Side-chain swaps in an antibody against a Ranunculaceae helical protein

Our target is a bifunctional inhibitor/plant lipid transfer protein/seed storage helical domain-containing protein from Ranunculaceae.

The target sequence, possibly a single domain: MAMVAIAMVGFFISNNQVLGQPGCSGDFGLLVEPCWNFVSKQGPMVRPSQECCSSVRSVNVGCVCKYMTDKDERVLSMQKIVYVAGFCGRPLAHGSRCGSYRVP

The starting antibody Fv, with each chain numbered sequentially: VH: QVQLQESGPGLVKPSETLSLTCTVSGYSITGRFPWNWIRQPFGKGLEWMGYIYYDGRTRFNPSLKNRVTISRDTSKNQFSLKLSSVTAADTAVYYCARLGILPQFDYWGQGTTVTVSS VL: DIQMTQSPSSLSASVGDRVTITCRASQDTRNLLNWYQQKPGKAPKLLIYYAYLLESGVPSRFSGSGSGTDYTFTISSLQPEDIATYFCQQGYSKPLTFGGGTKLEIK

Structure prediction before any mutation:
Amino acid sequence: MAMVAIAMVGFFISNNQVLGQPGCSGDFGLLVEPCWNFVSKQGPMVRPSQECCSSVRSVNVGCVCKYMTDKDERVLSMQKIVYVAGFCGRPLAHGSRCGSYRVP
Amino acid sequence: QVQLQESGPGLVKPSETLSLTCTVSGYSITGRFPWNWIRQPFGKGLEWMGYIYYDGRTRFNPSLKNRVTISRDTSKNQFSLKLSSVTAADTAVYYCARLGILPQFDYWGQGTTVTVSS
Amino acid sequence: DIQMTQSPSSLSASVGDRVTITCRASQDTRNLLNWYQQKPGKAPKLLIYYAYLLESGVPSRFSGSGSGTDYTFTISSLQPEDIATYFCQQGYSKPLTFGGGTKLEIK
């Protein structure tokens, strides 16, 4: 299924949508509520809900991973984010990074 | 380094539209964080009004949804608030703020007072 | 909406005192609970995020604790520059909501 962002302006934003990869800053704001139980350091690693996966598919997780800070990693499990991305159909490339975590 | 600055009229007549602009320096509003408006009536608590993402998606406090518009001008690195049909109850200090991913308000403007009066 | 009930609404204490402020949420906030300091005429400043983590540059006399619906903010030894109003804020669910504030004064 081709994404609207690819078709209209590809992976582009408004008049900036032809500039390459979309920005990813807002993407984490969309993840917190639906995905918190699946990506926080609290609790076990579990399969994400359909609601969480819908949010994951609407964001650029690779970009979000690139800009993770030490503060983020104190609270969020990079390993769980990588797992959730893969489960939801947005697998991260082998050898890439999510914050300080290297994707196996 | 990241700085936010509110601007706009300090006095608005009842039933008119309050309009404010936040100018951001040291960080692009098309970056990773939502940009917010928060208000504080004198001597009272803080009320989150809503935010806007780089791509124009917005989310508003349901208590204000029918009256609030948040927009942006990426070429000026600015985002703006419009609050329609104001009354004396809308008299407050208005802040713009950046929302981090955990989510926490990590940078704030200095605030601007808006008084709604005849 | 998650309502945040903060107590006390005001507090007077002496320099060197231990100060404790509480915040109760109407629902579990998953430790997505932040504390802000607001000095007179100034914008709020983030002190603590995720219930207990200190923001960079914040003195260690400030701390947070709690979980679920009950959270506590503590100043271990009150300093004159700590005169301010303190707010909690939950980040778990929209709308984002703040406690009513605690005005802290020096005796």

Every structure and binding change here is a computed prediction rather than a measurement.

We begin with L:E55V, in CDR-L2; H: and L: mark the binder's heavy and light chains, and unprefixed residues belong to the target. This variant is predicted to lose a great deal of affinity. L:Glu55 forms a salt bridge with Lys71, which valine cannot do, and the variant finds no reliable binding position. That charge pair probably helps anchor the antibody, and the starting design remains our baseline.

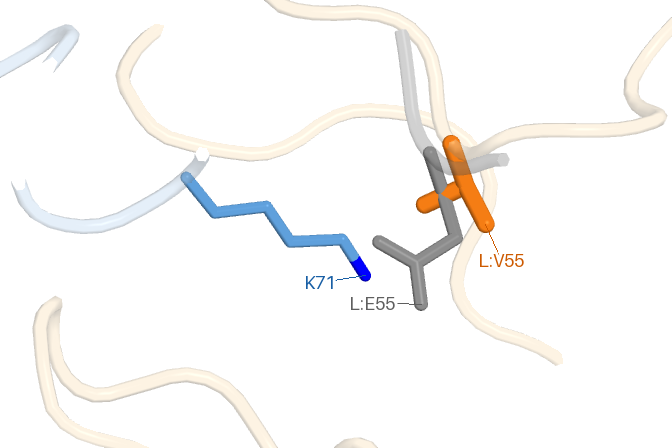
L:E55V near Lys71, with the variant laid onto the earlier pose, the old side chain gray, the new one orange and target residues blue. Here and below, any dashes link polar atoms that lie close in one sampled model; the text follows the consensus of the predictions, so the two can differ.

Next is H:Y53M, in CDR-H2, and the modelled interaction is greatly strengthened. The tyrosine rests against Leu30, whereas methionine lies along Asp27. Elsewhere, H:Tyr54 reaches Cys24, H:Leu102 meets Asp72, and L:Tyr92 hydrogen bonds to the Glu33 backbone. A slimmer, flexible side chain may let this particular design settle more closely. The variant becomes the baseline.

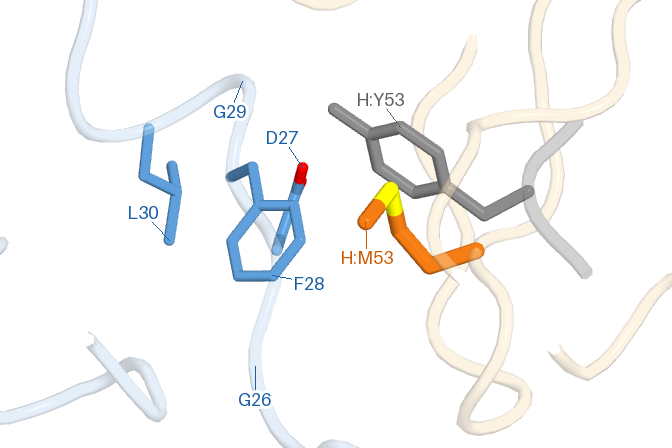
H:Y53M beside the target stretch from Gly26 to Leu30.

Now we combine H:R32W in CDR-H1 with H:Q104E in CDR-H3. Carrying both, the binder is predicted to bind better. H:Arg32 offers a salt bridge to Asp72 and a hydrogen bond to the Tyr67 backbone; tryptophan gives these up and nestles among Phe28, Cys63, Val64 and Tyr67, a hydrophobic patch suited to a broad ring. H:Gln104 only grazes Lys71, while glutamate forms a salt bridge with it, despite the like charge of Asp72 nearby. Either swap could be responsible, and both join the baseline.

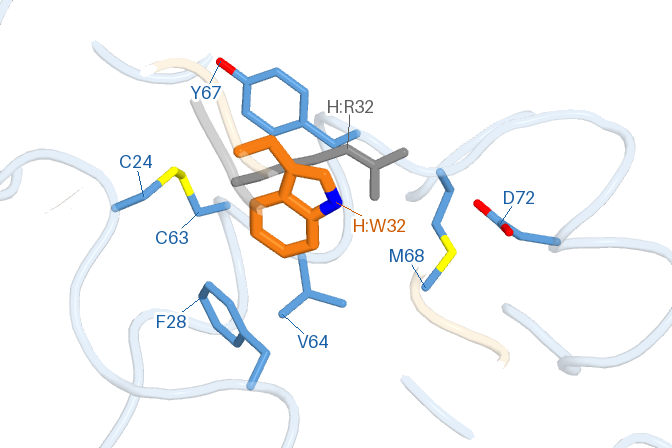
H:R32W with Phe28, Cys63, Val64, Tyr67 and Asp72.

Let's try H:M53Y with L:R30Y, in CDR-L1. We expect this variant to lose affinity. The restored H:Tyr53 touches Asp27 and Phe28 and hydrogen bonds to the Gly29 backbone, but H:Tyr54 loses Phe28. L:Arg30 lies against Trp36, and its replacement meets Asn37 instead. Leaving that tryptophan may be costly, though we cannot separate the swaps. Neither is kept.

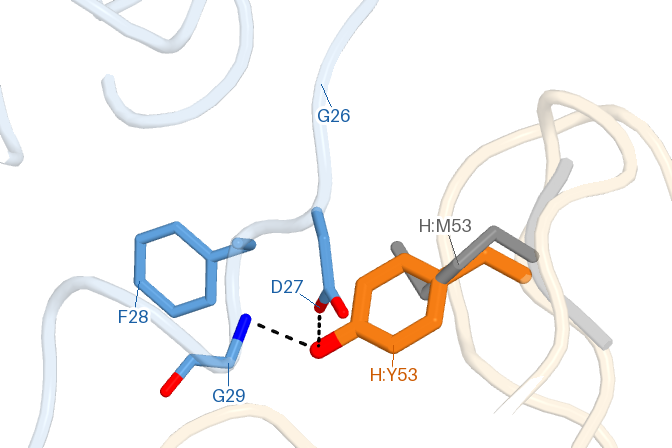
H:M53Y with Asp27, Phe28 and Gly29.

With L:Y50T in CDR-L2 and L:S93T in CDR-L3, the computed interaction is greatly weakened. L:Tyr50 spans Trp36 and Val75, but the short threonine reaches only Val75. L:Ser93 hydrogen bonds to Glu33, where threonine merely makes contact. Several heavy-chain contacts also disappear. Losing aromatic cover, the hydrogen bond or both could explain the drop, and the baseline stands.

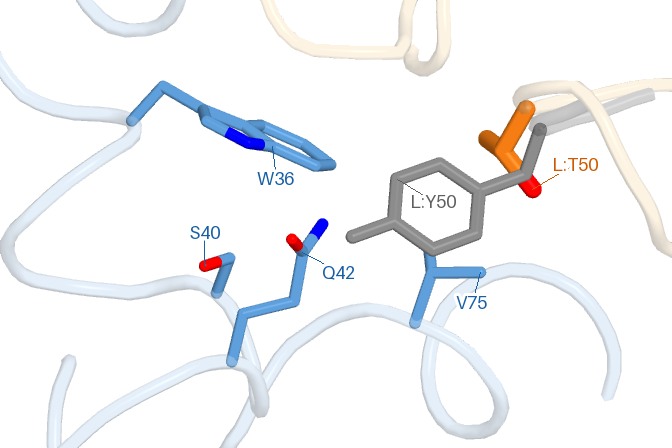
L:Y50T with Trp36, Gln42 and Val75.

Carrying L:Y92F, in CDR-L3, the binder is predicted to bind much like the baseline. Removing the hydroxyl removes a hydrogen bond to the Glu33 backbone, while the ring still leans on that residue. The bond seems dispensable, but with nothing gained we keep tyrosine.

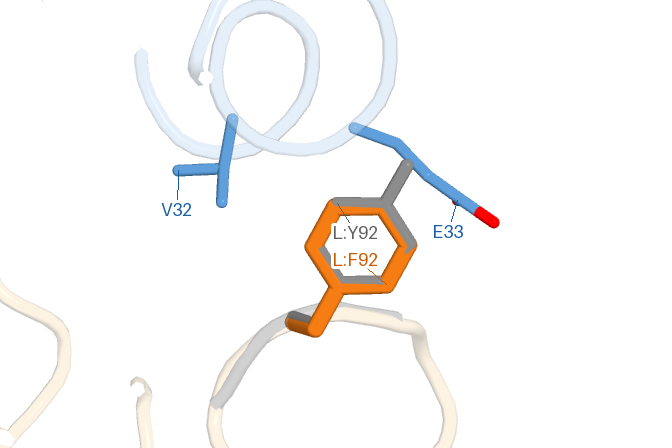
L:Y92F beside Val32 and Glu33.

The H:G31N variant, in CDR-H1, should keep about the same predicted affinity. The glycine backbone hydrogen bonds to Tyr67, whereas asparagine only brushes Gln21 and Tyr67. This looks like a tolerant spot on the rim of the interface, and the baseline is unchanged.

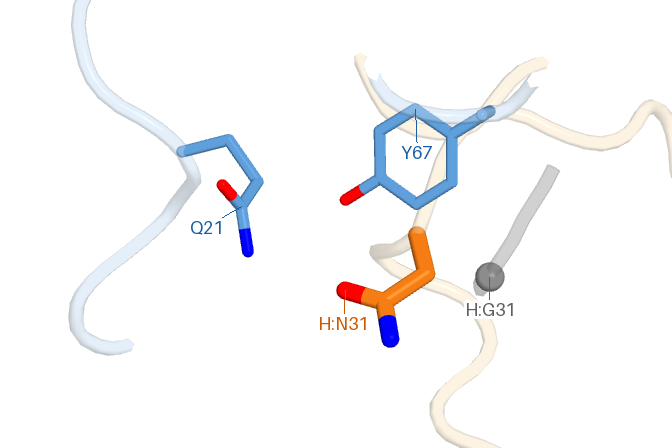
H:G31N beside Gln21 and Tyr67.

In the L:Y52N variant, in CDR-L2, the modelled interaction is essentially preserved. The tyrosine only skims Gln42, and asparagine makes no lasting contact. A ring that buries so little presumably contributes little. We stay with the baseline.

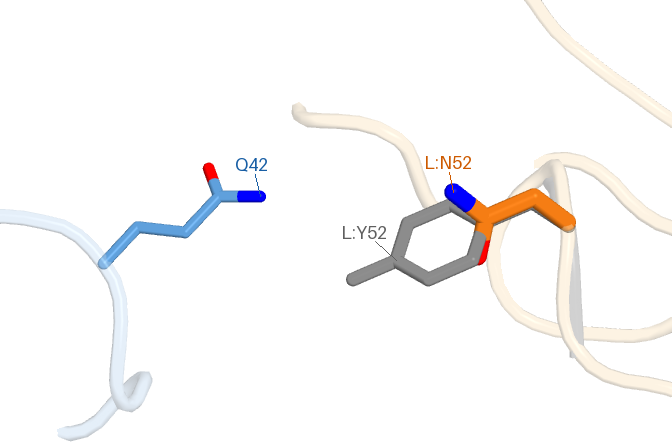
L:Y52N near Gln42.

Carrying H:L102R, in CDR-H3, the binder is predicted to bind far worse. Leucine sits among Lys71, Asp72, Val75 and Leu76, and with arginine there is no dependable model of the complex. Asp72 might seem an inviting partner, but the site probably wants a compact nonpolar group against Val75 and Leu76, with little room for a long, charged one. Leucine stays.

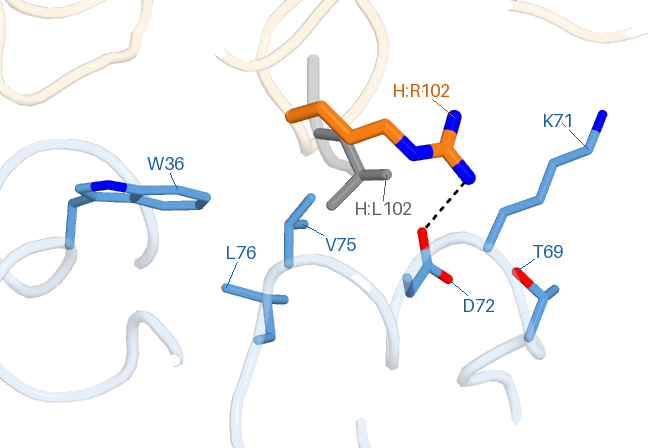
H:L102R with Lys71, Asp72, Val75 and Leu76.

We turn to H:R59Y in CDR-H2 with L:L53A in CDR-L2, a variant expected to lose affinity. H:Arg59 pairs with the charge of Asp27 and touches Leu30; tyrosine keeps only a neutral contact with Asp27, although L:Lys94 takes up a salt bridge there. L:Leu53 has just a glancing hold on Arg74 and Val75, and alanine only grazes Arg74. Hydrogen bonds to the Gly26 and Gly29 backbones vanish too, so disturbance along that stretch is a plausible cause. Neither swap goes forward.

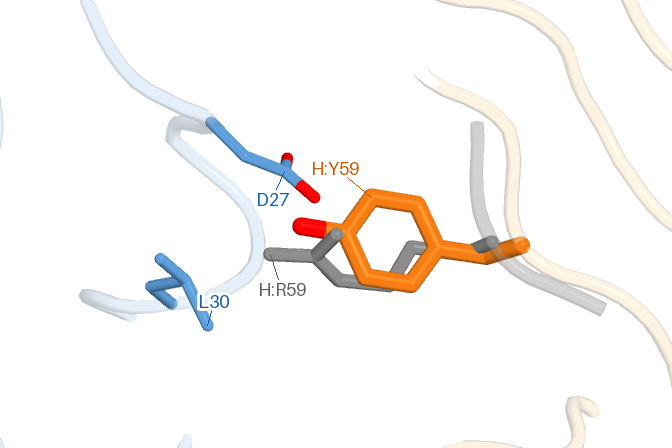
H:R59Y with Asp27 and Leu30.

With H:D55P in CDR-H2 and L:L32F in CDR-L1, the predicted interaction is sharply weakened. H:Asp55 hydrogen bonds to the Gly26 backbone, while proline loses touch with the target. L:Leu32 rests on Trp36, and phenylalanine adds Val32. But the antibody shifts, and H:Trp32, H:Tyr51 and H:Tyr54 all give up contacts. Proline may distort its loop, or the larger ring may push the partners out of register. We keep the baseline.

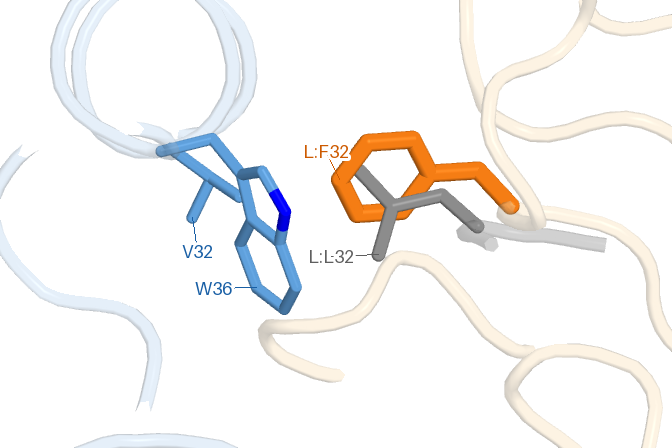
L:L32F with Val32 and Trp36.

Now H:M53Y returns with H:R57S, also in CDR-H2, and the binder is predicted to bind about as well as the baseline. Methionine touches Asp27; tyrosine adds Phe28 and hydrogen bonds to the Phe28 and Gly29 backbones. Position 57 is marginal with either arginine or serine. So tyrosine at 53 can be accommodated, and methionine's earlier advantage seems to depend on its surroundings. The baseline holds.

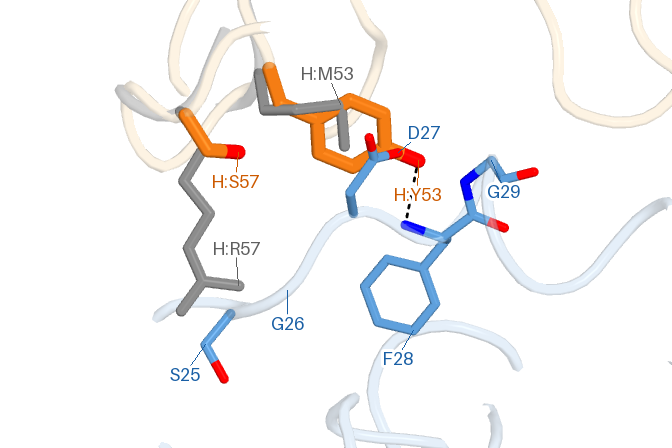
H:M53Y and H:R57S beside the target stretch from Ser25 to Gly29.

The H:Y51F variant, in CDR-H2, is predicted to lose affinity. Tyrosine hydrogen bonds to Asp27 and presses against it, while phenylalanine scarcely reaches it. H:Tyr54 also loses Phe28, and the bonds from H:Asp55 to Gly26 and L:Lys94 to Gly29 disappear. Unlike the hydroxyl of L:Tyr92, this one appears to hold its neighborhood in place, and we retain it.

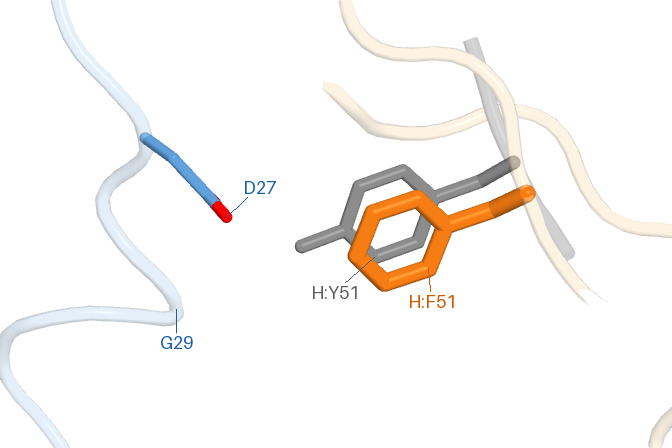
H:Y51F with Asp27 and Gly29.

In the H:Y54S variant, again in CDR-H2, the computed interaction is roughly preserved. Tyrosine covers Cys24, Ser25 and Phe28 and hydrogen bonds to the Ser25 and Gly26 backbones. Serine offers a bond to the Cys24 backbone, while H:Ile101 gains Met68 and H:Asp55 loses its bond to Gly26. The contacts don't readily explain why so much can go at so little cost. The baseline keeps tyrosine.

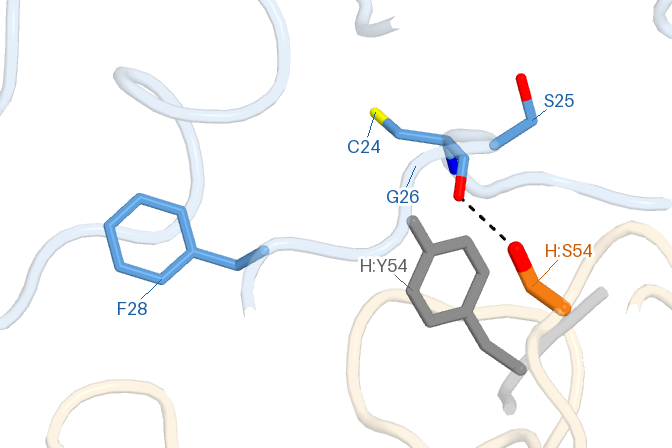
H:Y54S with Cys24, Ser25, Gly26 and Phe28.

Carrying H:P34G in CDR-H1 and H:D55S in CDR-H2, the binder is predicted to bind better. Proline has no stable contact, and glycine only just meets Phe28. Serine keeps aspartate's hydrogen bond to the Gly26 backbone and also fits against Ser25 and Gly26. H:Tyr54 gains Gly26, H:Arg57 gains Asp27 and H:Ile101 gains Met68, although H:Arg59 loses its salt bridge. Removing a negative charge near Asp27 may help, as may a more flexible CDR-H1. The pair becomes our baseline, with the credit undivided.

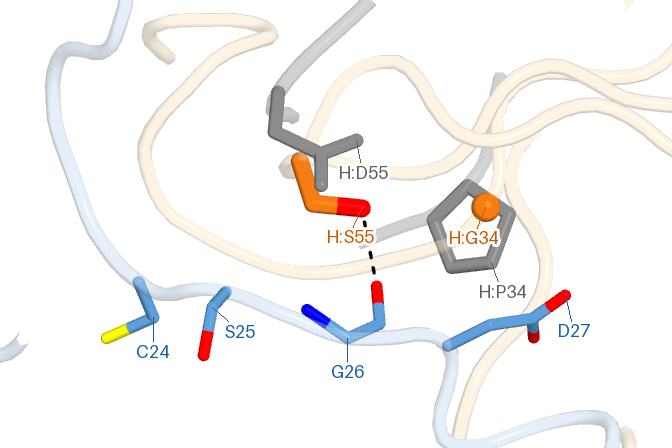
H:D55S and H:P34G with the target loop from Cys24 to Asp27.

Next we restore two original residues with H:W32R and H:M53Y, and we expect a loss of affinity. Arginine recovers its bonds to Asp72 and the Tyr67 backbone but abandons Phe28, Cys63 and Val64. Tyrosine at 53 touches Asp27 and Phe28, just as methionine now does, while H:Tyr54 lets go of Ser25 and Gly26. The result fits a preference for tryptophan in the hydrophobic patch, without isolating it. Both swaps are dropped.

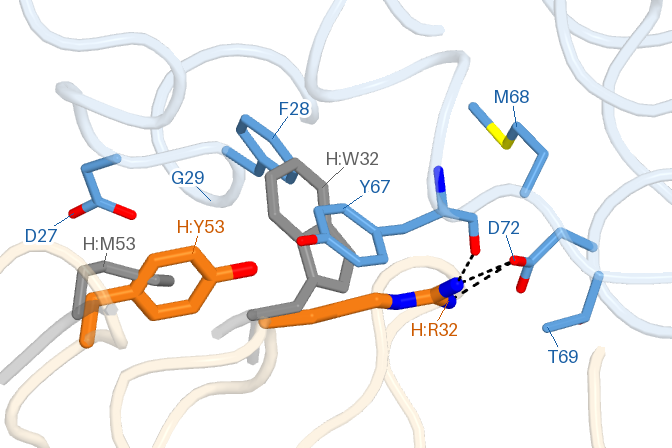
H:W32R and H:M53Y with Asp27, Phe28, Tyr67 and Asp72.

With H:R59Y and H:L102A together, the modelled interaction is greatly weakened. In the baseline, H:Arg59 touches Leu30 and H:Leu102 fills the site lined by Lys71, Asp72, Val75 and Leu76; the variant yields no trustworthy placement. Alanine would probably leave that site underfilled, consistent with a need for leucine's size as well as its nonpolar character. H:R59Y may share the blame, and the baseline stands.

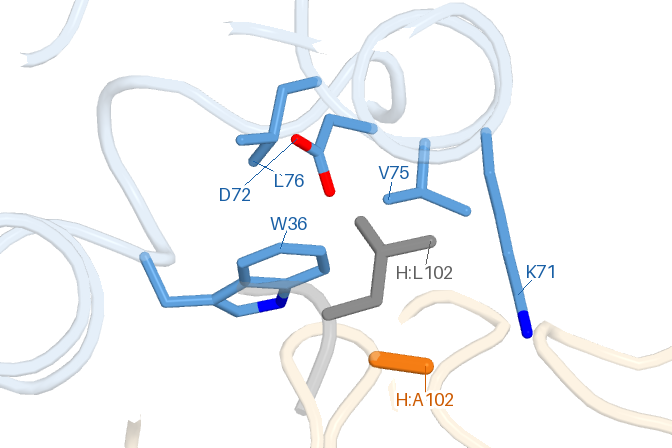
H:L102A with Lys71, Asp72, Val75 and Leu76.

Carrying H:Y54K and, in CDR-H3, H:G100L, the binder is predicted to bind worse. Lysine touches Ser25 and bonds to the Cys24 backbone, but lacks tyrosine's contacts with Gly26 and Phe28. Leucine, like the glycine it replaces, hardly engages the target. H:Tyr51 loses Asp27 and H:Ser55 loses its Gly26 bond, though H:Ser55 and H:Arg57 form new bonds to Asp27. Since serine was tolerated at 54, losing the ring alone is an unlikely explanation; the new charge or the bulk at 100 may be unsettling the loops. Neither is adopted.

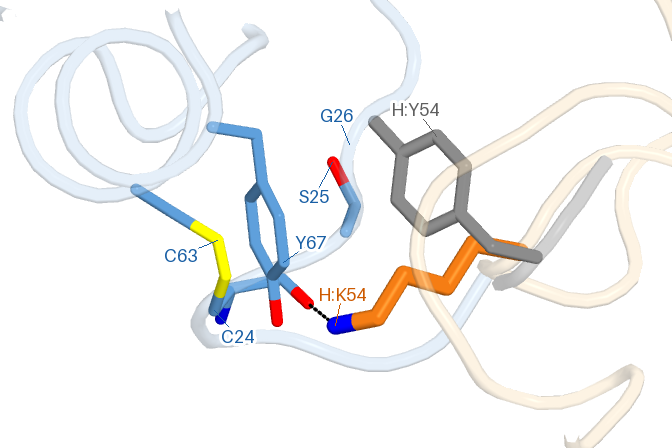
H:Y54K with Cys24, Ser25 and Gly26, the old binder laid onto the new pose.

That leaves the design carrying H:R32W, H:P34G, H:Y53M, H:D55S and H:Q104E as the overall best, with a confidently modelled interface and far better predicted binding than the start.

Its sequence is: VH: QVQLQESGPGLVKPSETLSLTCTVSGYSITGWFGWNWIRQPFGKGLEWMGYIMYSGRTRFNPSLKNRVTISRDTSKNQFSLKLSSVTAADTAVYYCARLGILPEFDYWGQGTTVTVSS VL: DIQMTQSPSSLSASVGDRVTITCRASQDTRNLLNWYQQKPGKAPKLLIYYAYLLESGVPSRFSGSGSGTDYTFTISSLQPEDIATYFCQQGYSKPLTFGGGTKLEIK

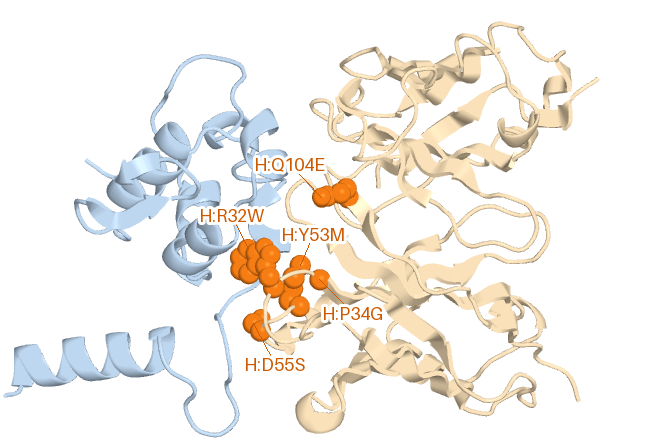
The whole final complex, with the target pale blue, the binder pale orange and side chains that differ from the start as orange spheres.

So what does this target want? The predictions favor nonpolar side chains on its helices: a broad ring at H:32 against Phe28, Cys63, Val64 and Tyr67, and leucine at H:102 against Val75 and Leu76. They favor negative charge beside Lys71, most clearly L:Glu55, with H:Glu104 as a likely helper. Around Trp36, they support keeping L:Tyr50, L:Leu32 and L:Arg30, with L:Ser93 bonding to Glu33, though each was changed only alongside another swap.

Along the loop from Cys24 to Asp27, the predictions favor the hydroxyl of H:Tyr51, flexible methionine at H:53, and small, neutral serine at H:55, which arrived together with H:Gly34. H:31, H:54, L:52 and L:92 each tolerate the single swap tried.

The clearest things to avoid are arginine at H:102, losing the acid at L:55 and removing the hydroxyl at H:51. Paired swaps also counsel against alanine at H:102, proline at H:55 and tyrosine at H:59. Throughout, the predictions tend to favor side chains that fit their own site while leaving their neighbors' contacts intact.